Target, the bacterial divalent-cation tolerance protein CutA: MTSNKLYVVLVTTSTPKQAEEIAEHLVRQQLAACVNIIGPIRSVYVWEGNLQKEEEYLLFIKAAAQNFADLESAVREKHSYAVPEVIALEVVEGSQPYLEWVLSATPMRRVPEK

Starting antibody Fv: VH: EVQLQESGAELMKPGASVKISCKATGYNIRLFVIEWIKQRPGHSLEWIGEIKVIIDKTYYNEKVKGKVTFTADASSNTAYMQLSSLTSEDSAVYYCARRARYIDYWGQGTTLTVSS VL: DIELTQSPATLSVTPGDSVSLSCRASQSVDRDLHWYQQKSHESPRLLIKYISKRMSGIPSRFSGSGSGTDFTLSINSVETEDFGVYFCQQRDSHTITFGGGTKLDIK

In silico complex, binder last:
Amino acid sequence: MTSNKLYVVLVTTSTPKQAEEIAEHLVRQQLAACVNIIGPIRSVYVWEGNLQKEEEYLLFIKAAAQNFADLESAVREKHSYAVPEVIALEVVEGSQPYLEWVLSATPMRRVPEK
Amino acid sequence: EVQLQESGAELMKPGASVKISCKATGYNIRLFVIEWIKQRPGHSLEWIGEIKVIIDKTYYNEKVKGKVTFTADASSNTAYMQLSSLTSEDSAVYYCARRARYIDYWGQGTTLTVSS
Amino acid sequence: DIELTQSPATLSVTPGDSVSLSCRASQSVDRDLHWYQQKSHESPRLLIKYISKRMSGIPSRFSGSGSGTDFTLSINSVETEDFGVYFCQQRDSHTITFGGGTKLDIK
């Protein structure tokens, strides 16, 4: 009936070591159930008028949607960039036993009753 | 086009405090990290710390904890470093530098001389 | 903190010589290692980012290599404009450290 929403949160880092540090921190803090680390990836963008091609690493983060604010805050604090990529995609369907595991691994930290 | 302009040289007495400014032009300081770096004459570069202006978060080298305070004023696009309880060991050139993924622009340096 | 040890401290050469400058870390360093040049009375200038990637405008005679704890800056056929001090720099989490520098002098 009523269920908590889940997110896949995307974060990029400049090094694999930072990706691992952020991933471990999020999991240990129960802000994420699992983090896949994908890389190297090539990022292409215009920066101060110039086309850039840079190497990055992508974190593919599975977490309960209600934890996003705390997850984002933790990422922004640990991340080397001043303005890191932290974007969420809603999980619309999935294998139910897996979705239940994600929710159980990312319990609500603190929900004020108002 | 990107430029970091630091305040001018300072001659100070022991025990005083000083505030060094770093005015950025050509970009918004909220979108980057500002690093502060010390270089004593004949010595290497020493990292003092950094500020993420957008979240108002500072990280200091443990060796300078309690000596240094970073602030920034987004409306004037200027970062500041305050040094307190000055000693002769604080005599150095102080750089501010911009960092996104790596440090790409440096200020011209501020020479601080502390003499009794 | 990761310590960076640069050697030699001073290297005296004649223009046209090729040289290698060493930077050794106390612990394994990820790709976040960079090289700077500082000429007398000037601010440092970034030469090479991420071990081996030359910045725009840096001559091809400069190259960087290495991994783990051992890194090298190579200058093929030194020119008179290359004299100065060279620093390696790493970043680990929020902590930045610099090597002690190698002074490249004219012989």

The site on CutA spans a helical patch around Pro16 and Lys17, strands bearing Tyr45, Trp47 and the acidic run Glu54 to Glu56, and a helix-to-loop stretch from Arg76 to Val83. Antibody residues are marked HC (heavy chain) or LC (light chain), and unmarked residues belong to CutA. Numbering is sequential along each chain. All structures and binding effects described here are computed, and none is measured.

Initially, HC CDR-H2 lies along Arg76 and Glu77, HC Arg101 sits among Tyr45, Glu56 and Tyr81, and LC CDR-L1 covers Ser14 to Lys17. Each trial is compared with the baseline, the best design up to that point.

## Trial 1: HC 31 and 54

HC L31V/I54L is predicted to diminish binding. In CDR-H1, HC Leu31 only grazes Ala82 and Val83, whereas valine rests against Trp47. In CDR-H2, leucine keeps the faint contact of HC Ile54 with Arg76, Ala82 and Val83. These contacts do not explain the decline, and the starting design remains the baseline.

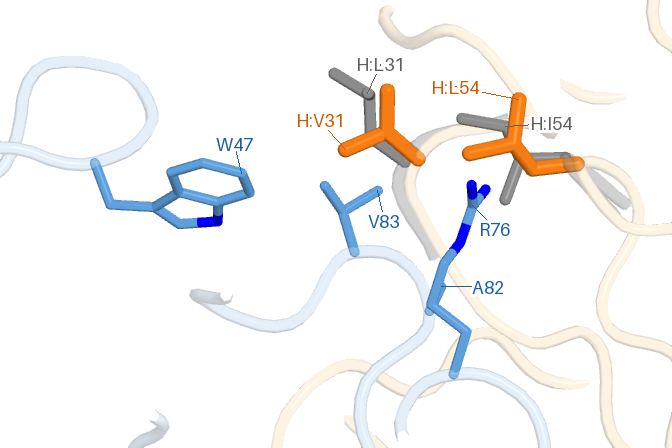
HC L31V/I54L with Trp47, Arg76, Ala82 and Val83, showing old side chains in gray, new ones in orange and target residues in blue. In every panel, a dashed line is a polar contact in that particular model; the description keeps to bonds found in a majority of the models.

## Trial 2: HC 54 and LC 49

Predicted binding falls with HC I54W and LC K49R. The framework arginine preserves the lysine's salt bridge to Glu54. Tryptophan makes fuller contact than isoleucine, lying against Tyr81 and Ala82, but HC Val33 loses Ala82, and HC Lys52 and HC Ile55 both lose Arg76. The bulky ring may displace its neighbors. Neither mutation is kept.

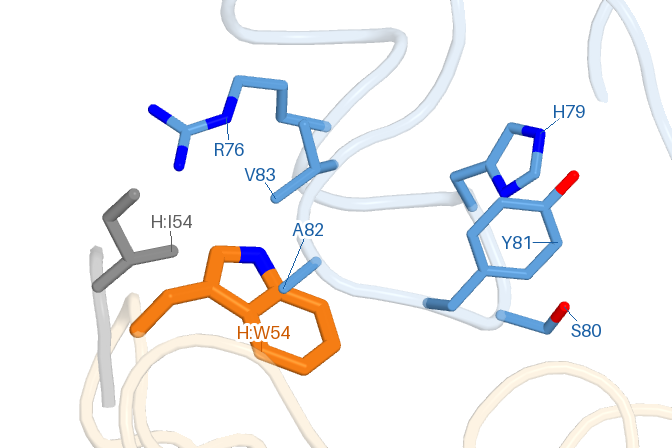
HC I54W beside Arg76 and the His79 to Val83 loop.

## Trial 3: LC 30 and 50

LC D30R/Y50K diminishes predicted binding and is dropped. LC Asp30 fits against Thr15, Pro16 and Lys17 and hydrogen-bonds to the Lys17 backbone, while arginine merely brushes Pro16. In CDR-L2, lysine replaces a marginal tyrosine and bonds to the backbones of Ser14 and Glu55, but LC Arg31 loses its own Ser14 bond. A long cation probably suits the Lys17 patch less well than a short hydrogen-bond acceptor.

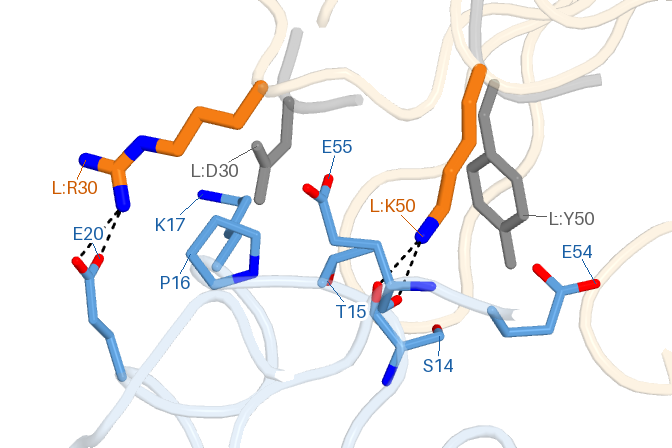
LC D30R/Y50K with Ser14 to Lys17, Glu54 and Glu55.

## Trial 4: HC 52 and 57

HC K52T/K57V is also expected to diminish binding. HC Lys52 donates hydrogen bonds to the backbones of Arg76 and His79, and HC Lys57 forms a salt bridge with Glu77. Threonine instead touches Ala82, and valine makes no lasting contact. Lysine's reach and charge plausibly suit the exposed carbonyls and acid at this helix end, although the two losses cannot be separated. Both lysines stay.

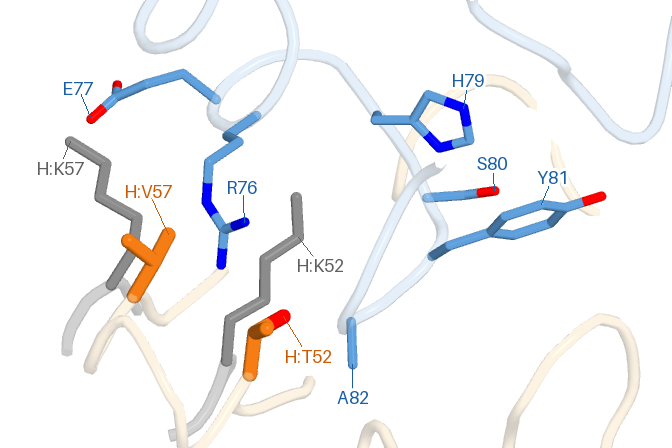
HC K52T/K57V near Arg76, Glu77, His79 and Ala82.

## Trial 5: HC 32 and LC 31

HC F32L with LC R31L leaves predicted binding about the same. Leucine takes over the contact of HC Phe32 with Trp47. LC Arg31 gives up its Ser14 backbone bond and Glu55 salt bridge, and its replacement lies against Pro16 and Tyr57. Nonpolar contact may compensate for the polar losses. The baseline is unchanged.

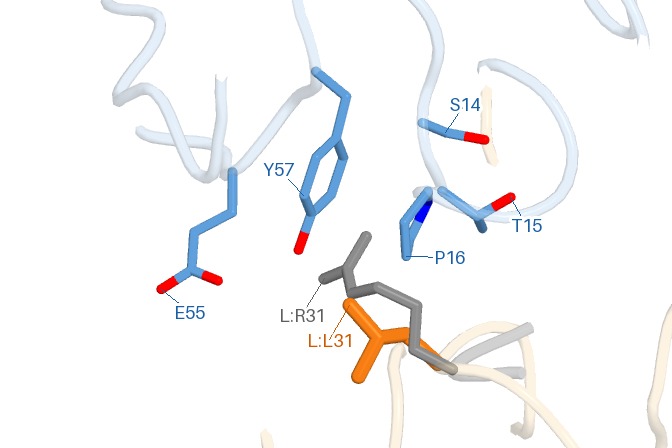
LC R31L with Ser14, Thr15, Pro16, Glu55 and Tyr57.

## Trial 6: LC 30 and 49

Little changes in predicted binding with LC D30T/K49N, which is not adopted. Threonine keeps the aspartate's contact with Pro16 and Lys17 but lacks its backbone bond. Asparagine abandons the Glu54 salt bridge, which LC Lys53 picks up. LC Tyr50 also engages Ser14, while HC Arg101 loses Tyr45. Neighboring residues appear able to cover for the mutated ones.

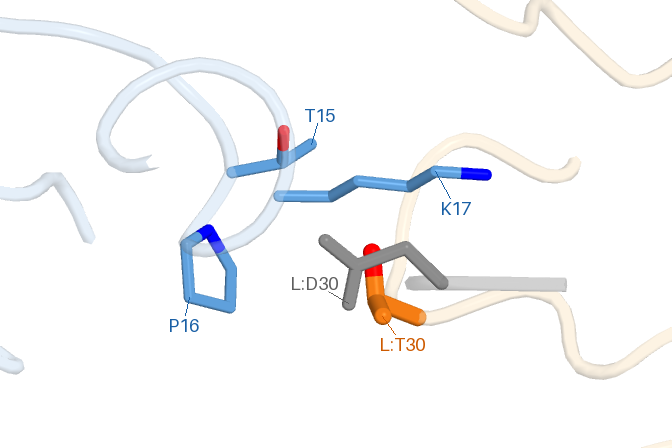
LC D30T beside Thr15, Pro16 and Lys17.

## Trial 7: HC 32 and LC 31

HC F32A with LC R31Q is predicted to be roughly neutral. Alanine gives up the phenylalanine's contact with Trp47 and only skims Ala82. Glutamine replaces the arginine's interactions with hydrogen bonds to Glu55 and Tyr57. Together with trial 5, this suggests that neither the ring nor the charge is essential. The baseline stands.

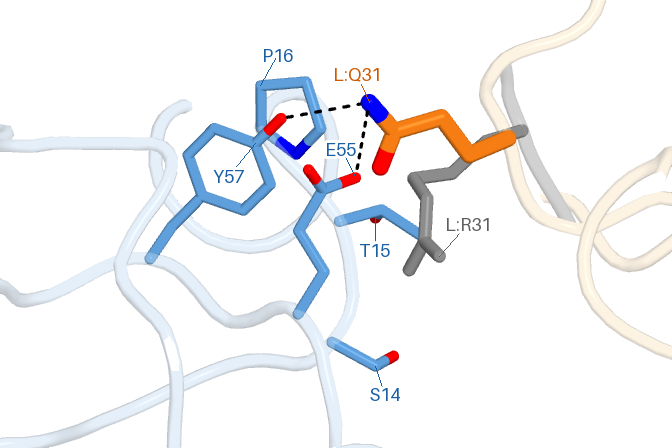
LC R31Q with Ser14, Thr15, Pro16, Glu55 and Tyr57.

## Trial 8: HC 31 and 98

HC L31D/R98S has no clear effect on predicted binding and is set aside. Aspartate stays as peripheral to Ala82 and Val83 as leucine. In CDR-H3, serine loses the salt bridge from HC Arg98 to Glu48, but HC Tyr105 now hydrogen-bonds to that acid and HC Ala100 forms a backbone bond with Ala82. These gains may offset both the lost bridge and a looser hold of HC Arg101 on Glu54 and Tyr81.

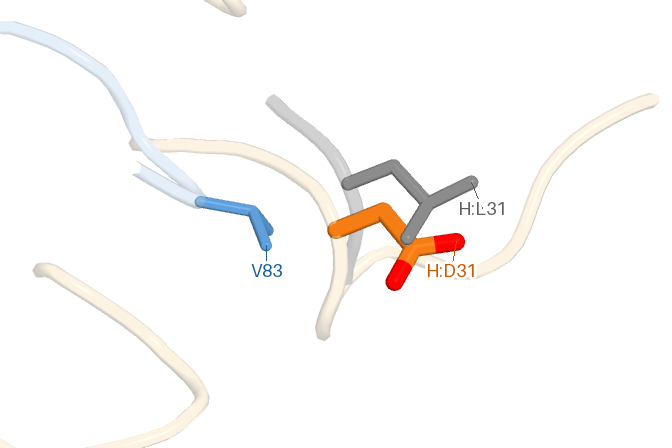
HC L31D next to Val83.

## Trial 9: HC 54 and 98

With HC I54V/R98N, predicted binding is diminished. Valine, like isoleucine, makes only glancing contact with Arg76, Ala82 and Val83. Asparagine hardly reaches Glu48, and HC Arg101 slips off Glu54. Unlike in trial 8, nothing replaces the lost salt bridge, which may account for the difference, though valine could contribute. The pair is discarded.

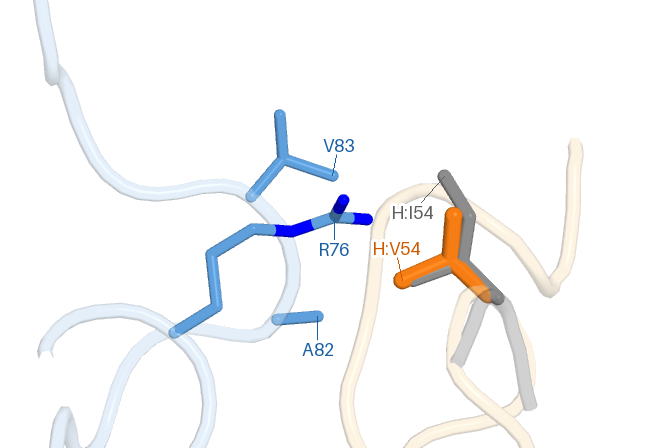
HC I54V with Arg76, Ala82 and Val83.

## Trial 10: HC 55 and 99

HC I55R/R99I is predicted to diminish binding and is not retained. The new arginine keeps the contact of HC Ile55 with Arg76 and adds a salt bridge to Glu77, but it brings two positive charges together. HC Lys52 also loses its Arg76 backbone bond. At HC 99, isoleucine cannot make the arginine's hydrogen bond to the Ser80 backbone. Repulsion, lost bonds or both could be responsible.

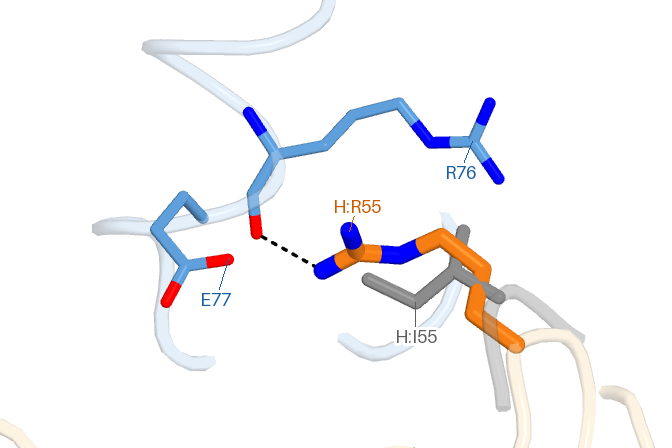
HC I55R with Arg76 and Glu77.

## Trial 11: HC 32 and 100

HC F32V/A100H is predicted to boost binding and becomes the baseline. HC Ala100 scarcely meets Ser80 and Tyr81, whereas histidine settles against Trp47. Valine largely withdraws from that tryptophan, which HC Phe32 had covered. The ring facing Trp47 thus passes from CDR-H1 to CDR-H3, and the smaller valine may make room for it. The gain comes despite loss of the salt bridge between HC Lys57 and Glu77.

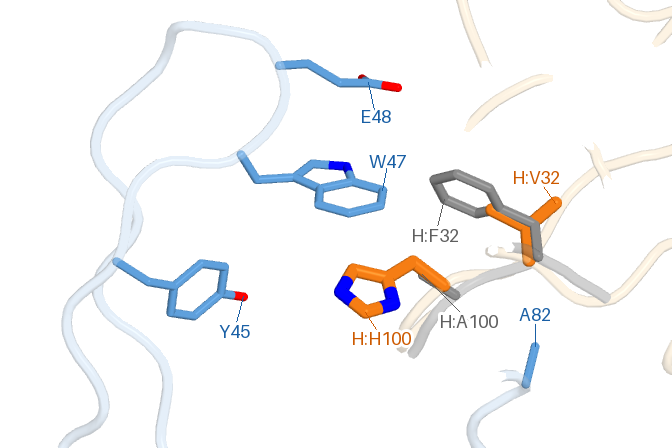
HC F32V/A100H with Tyr45, Trp47, Glu48 and Ala82.

## Trial 12: HC 27 and 99

A further boost in binding is predicted for HC Y27A/R99K, which is carried forward as the baseline. Neither new residue does much directly: alanine is as marginal to Glu48 as tyrosine, and lysine loses the arginine's bond to the Ser80 backbone. However, HC Leu31 and HC Val32 close in on Trp47, and HC His100 gains a hydrogen bond to it. The benefit may therefore come from the loops settling around the tryptophan.

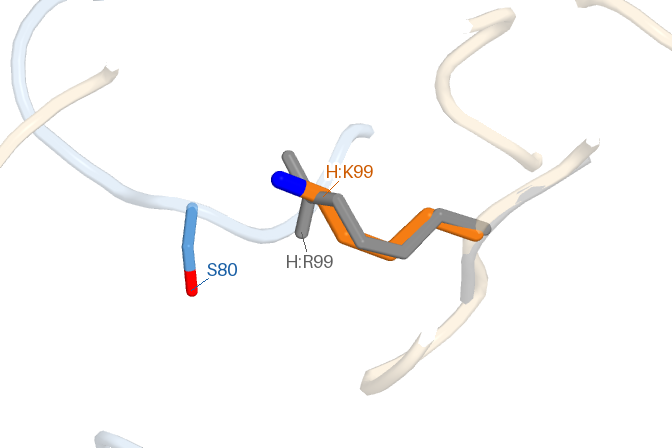
HC R99K beside Ser80.

## Trial 13: HC 100 and LC 32

Predicted binding holds roughly level with HC H100F and LC D32E. Phenylalanine lies against Tyr45 and Trp47 as histidine does, but without the hydrogen bond. The longer LC glutamate exchanges contact with Thr15 for a hydrogen bond to Ser14. The ring at HC 100 may matter more than its polarity. Neither mutation is taken up.

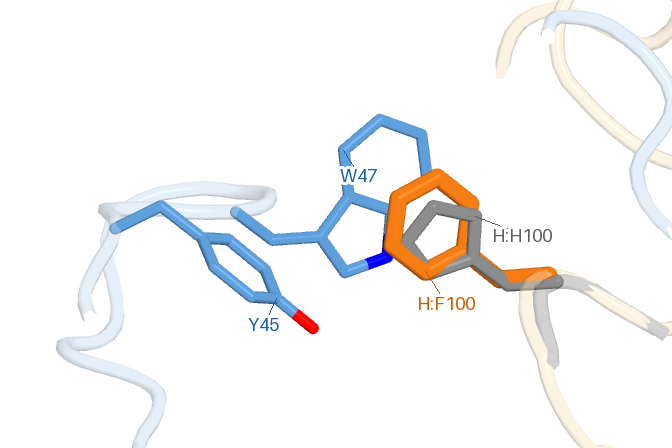
HC H100F against Tyr45 and Trp47.

## Trial 14: HC 98 and LC 30

HC R98K with LC D30V diminishes predicted binding, so the baseline stays. Lysine retains the Glu48 salt bridge, although HC Asp104 now lies near that acid and HC Val32 leaves Trp47. LC Val30 touches only Pro16, forfeiting the aspartate's hydrogen bonds to Thr15 and the Lys17 backbone. Since the similarly shaped threonine is tolerated in trial 6, a short polar residue may be preferred here, though the accompanying mutations differ.

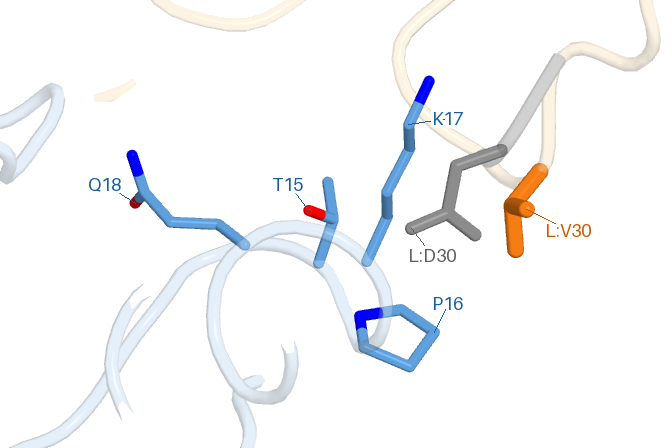
LC D30V with Thr15, Pro16, Lys17 and Gln18.

## Trial 15: HC 59 and 100

HC Y59S/H100F is computed to bind about as well as the baseline, which is retained. Phenylalanine again preserves contact with Tyr45 and Trp47. Serine loses the bond from HC Tyr59 to the Glu77 backbone, and LC His94 releases Glu77 and Lys78, while LC Ser93 gains a hydrogen bond to Glu21. This edge of the interface seems adaptable.

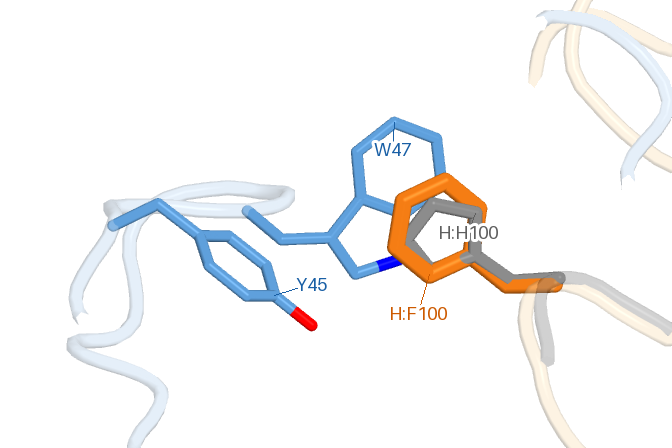
HC H100F with Tyr45 and Trp47.

## Trial 16: HC 31 and 100

The prediction for HC L31F/H100A is diminished binding, and the pair is dropped. Phenylalanine only grazes Trp47, where HC Leu31 sits snugly. Alanine still touches Trp47 but loses the histidine's hydrogen bond and its contact with Tyr45. Given the tolerance for HC Phe100, removing the ring is a plausible cause, though both mutations loosen the same cluster.

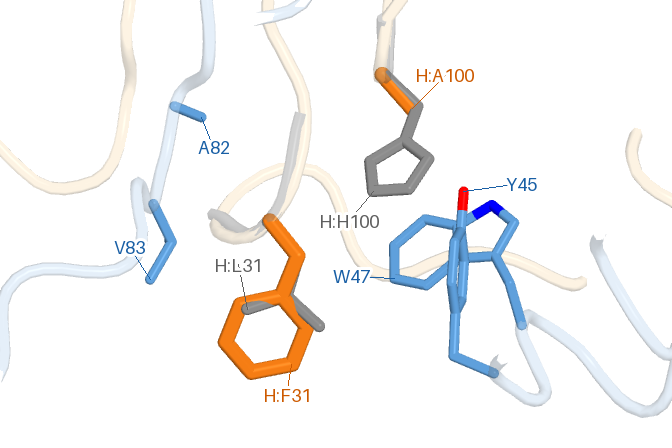
HC L31F/H100A with Tyr45, Trp47, Ala82 and Val83.

## Trial 17: HC 27 and 32

HC A27Y/V32F, which restores two starting residues, is predicted to diminish binding and is not kept. Tyrosine remains peripheral to Glu48, and phenylalanine contacts Trp47 as valine does. HC His100, however, loses its hydrogen bond to Trp47 and gains contact with Tyr81. Bulk in CDR-H1 may shift the histidine, and at least one of the two smaller residues appears to help.

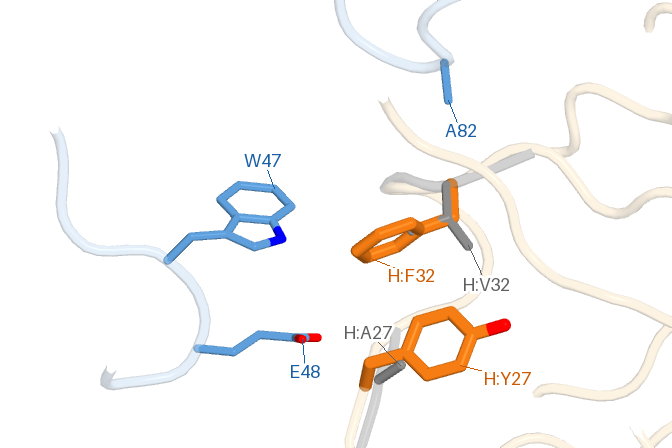
HC A27Y/V32F with Trp47, Glu48 and Ala82.

## Final design and target preferences

The best design is that of trial 12, carrying HC Y27A/F32V/R99K/A100H: VH: EVQLQESGAELMKPGASVKISCKATGANIRLVVIEWIKQRPGHSLEWIGEIKVIIDKTYYNEKVKGKVTFTADASSNTAYMQLSSLTSEDSAVYYCARKHRYIDYWGQGTTLTVSS VL: DIELTQSPATLSVTPGDSVSLSCRASQSVDRDLHWYQQKSHESPRLLIKYISKRMSGIPSRFSGSGSGTDFTLSINSVETEDFGVYFCQQRDSHTITFGGGTKLDIK

It is predicted to bind better than the starting Fv, with moderate confidence in the modelled interface.

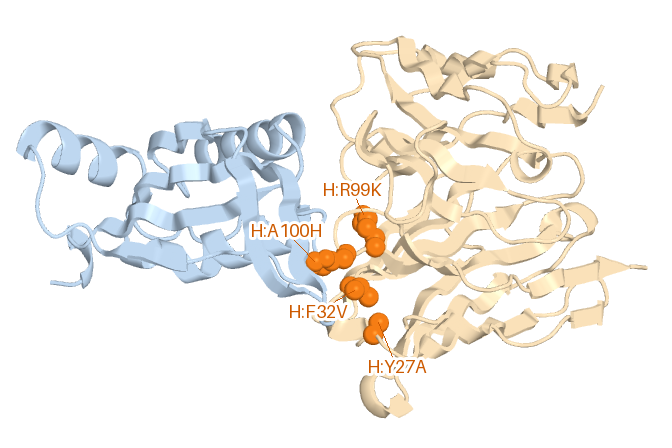
The final complex, with CutA in pale blue, the Fv in pale orange and the side chains that differ from the start as orange spheres.

The predictions favor close enclosure of Trp47: a ring at HC 100, histidine or phenylalanine, that also reaches Tyr45, supported by aliphatic HC Leu31 and HC Val32. Alanine at HC 27 and lysine at HC 99 accompany this arrangement. Because every trial pairs two mutations, individual preferences remain inferences.

Around that cluster, the models favor lysines at HC 52 and 57 for the helix end at Arg76 to His79, isoleucines at HC 54 and 55, and a short polar residue at LC 30 for Thr15 to Lys17. Glu48 and Glu54 appear to want polar partners, here HC Arg98 and LC Lys49, although neighbors can stand in. HC Arg101 bridges Tyr45, Glu56 and Tyr81 but is never mutated, so its importance is untested. LC 31, LC 32 and HC 59 appear more permissive.

The predictions argue against returning both aromatics to HC 27 and 32, removing the ring at HC 100, crowding HC 54 with tryptophan, or placing arginine against Lys17 or Arg76. A new contact seems to offer little when it costs neighboring residues their hold on the target.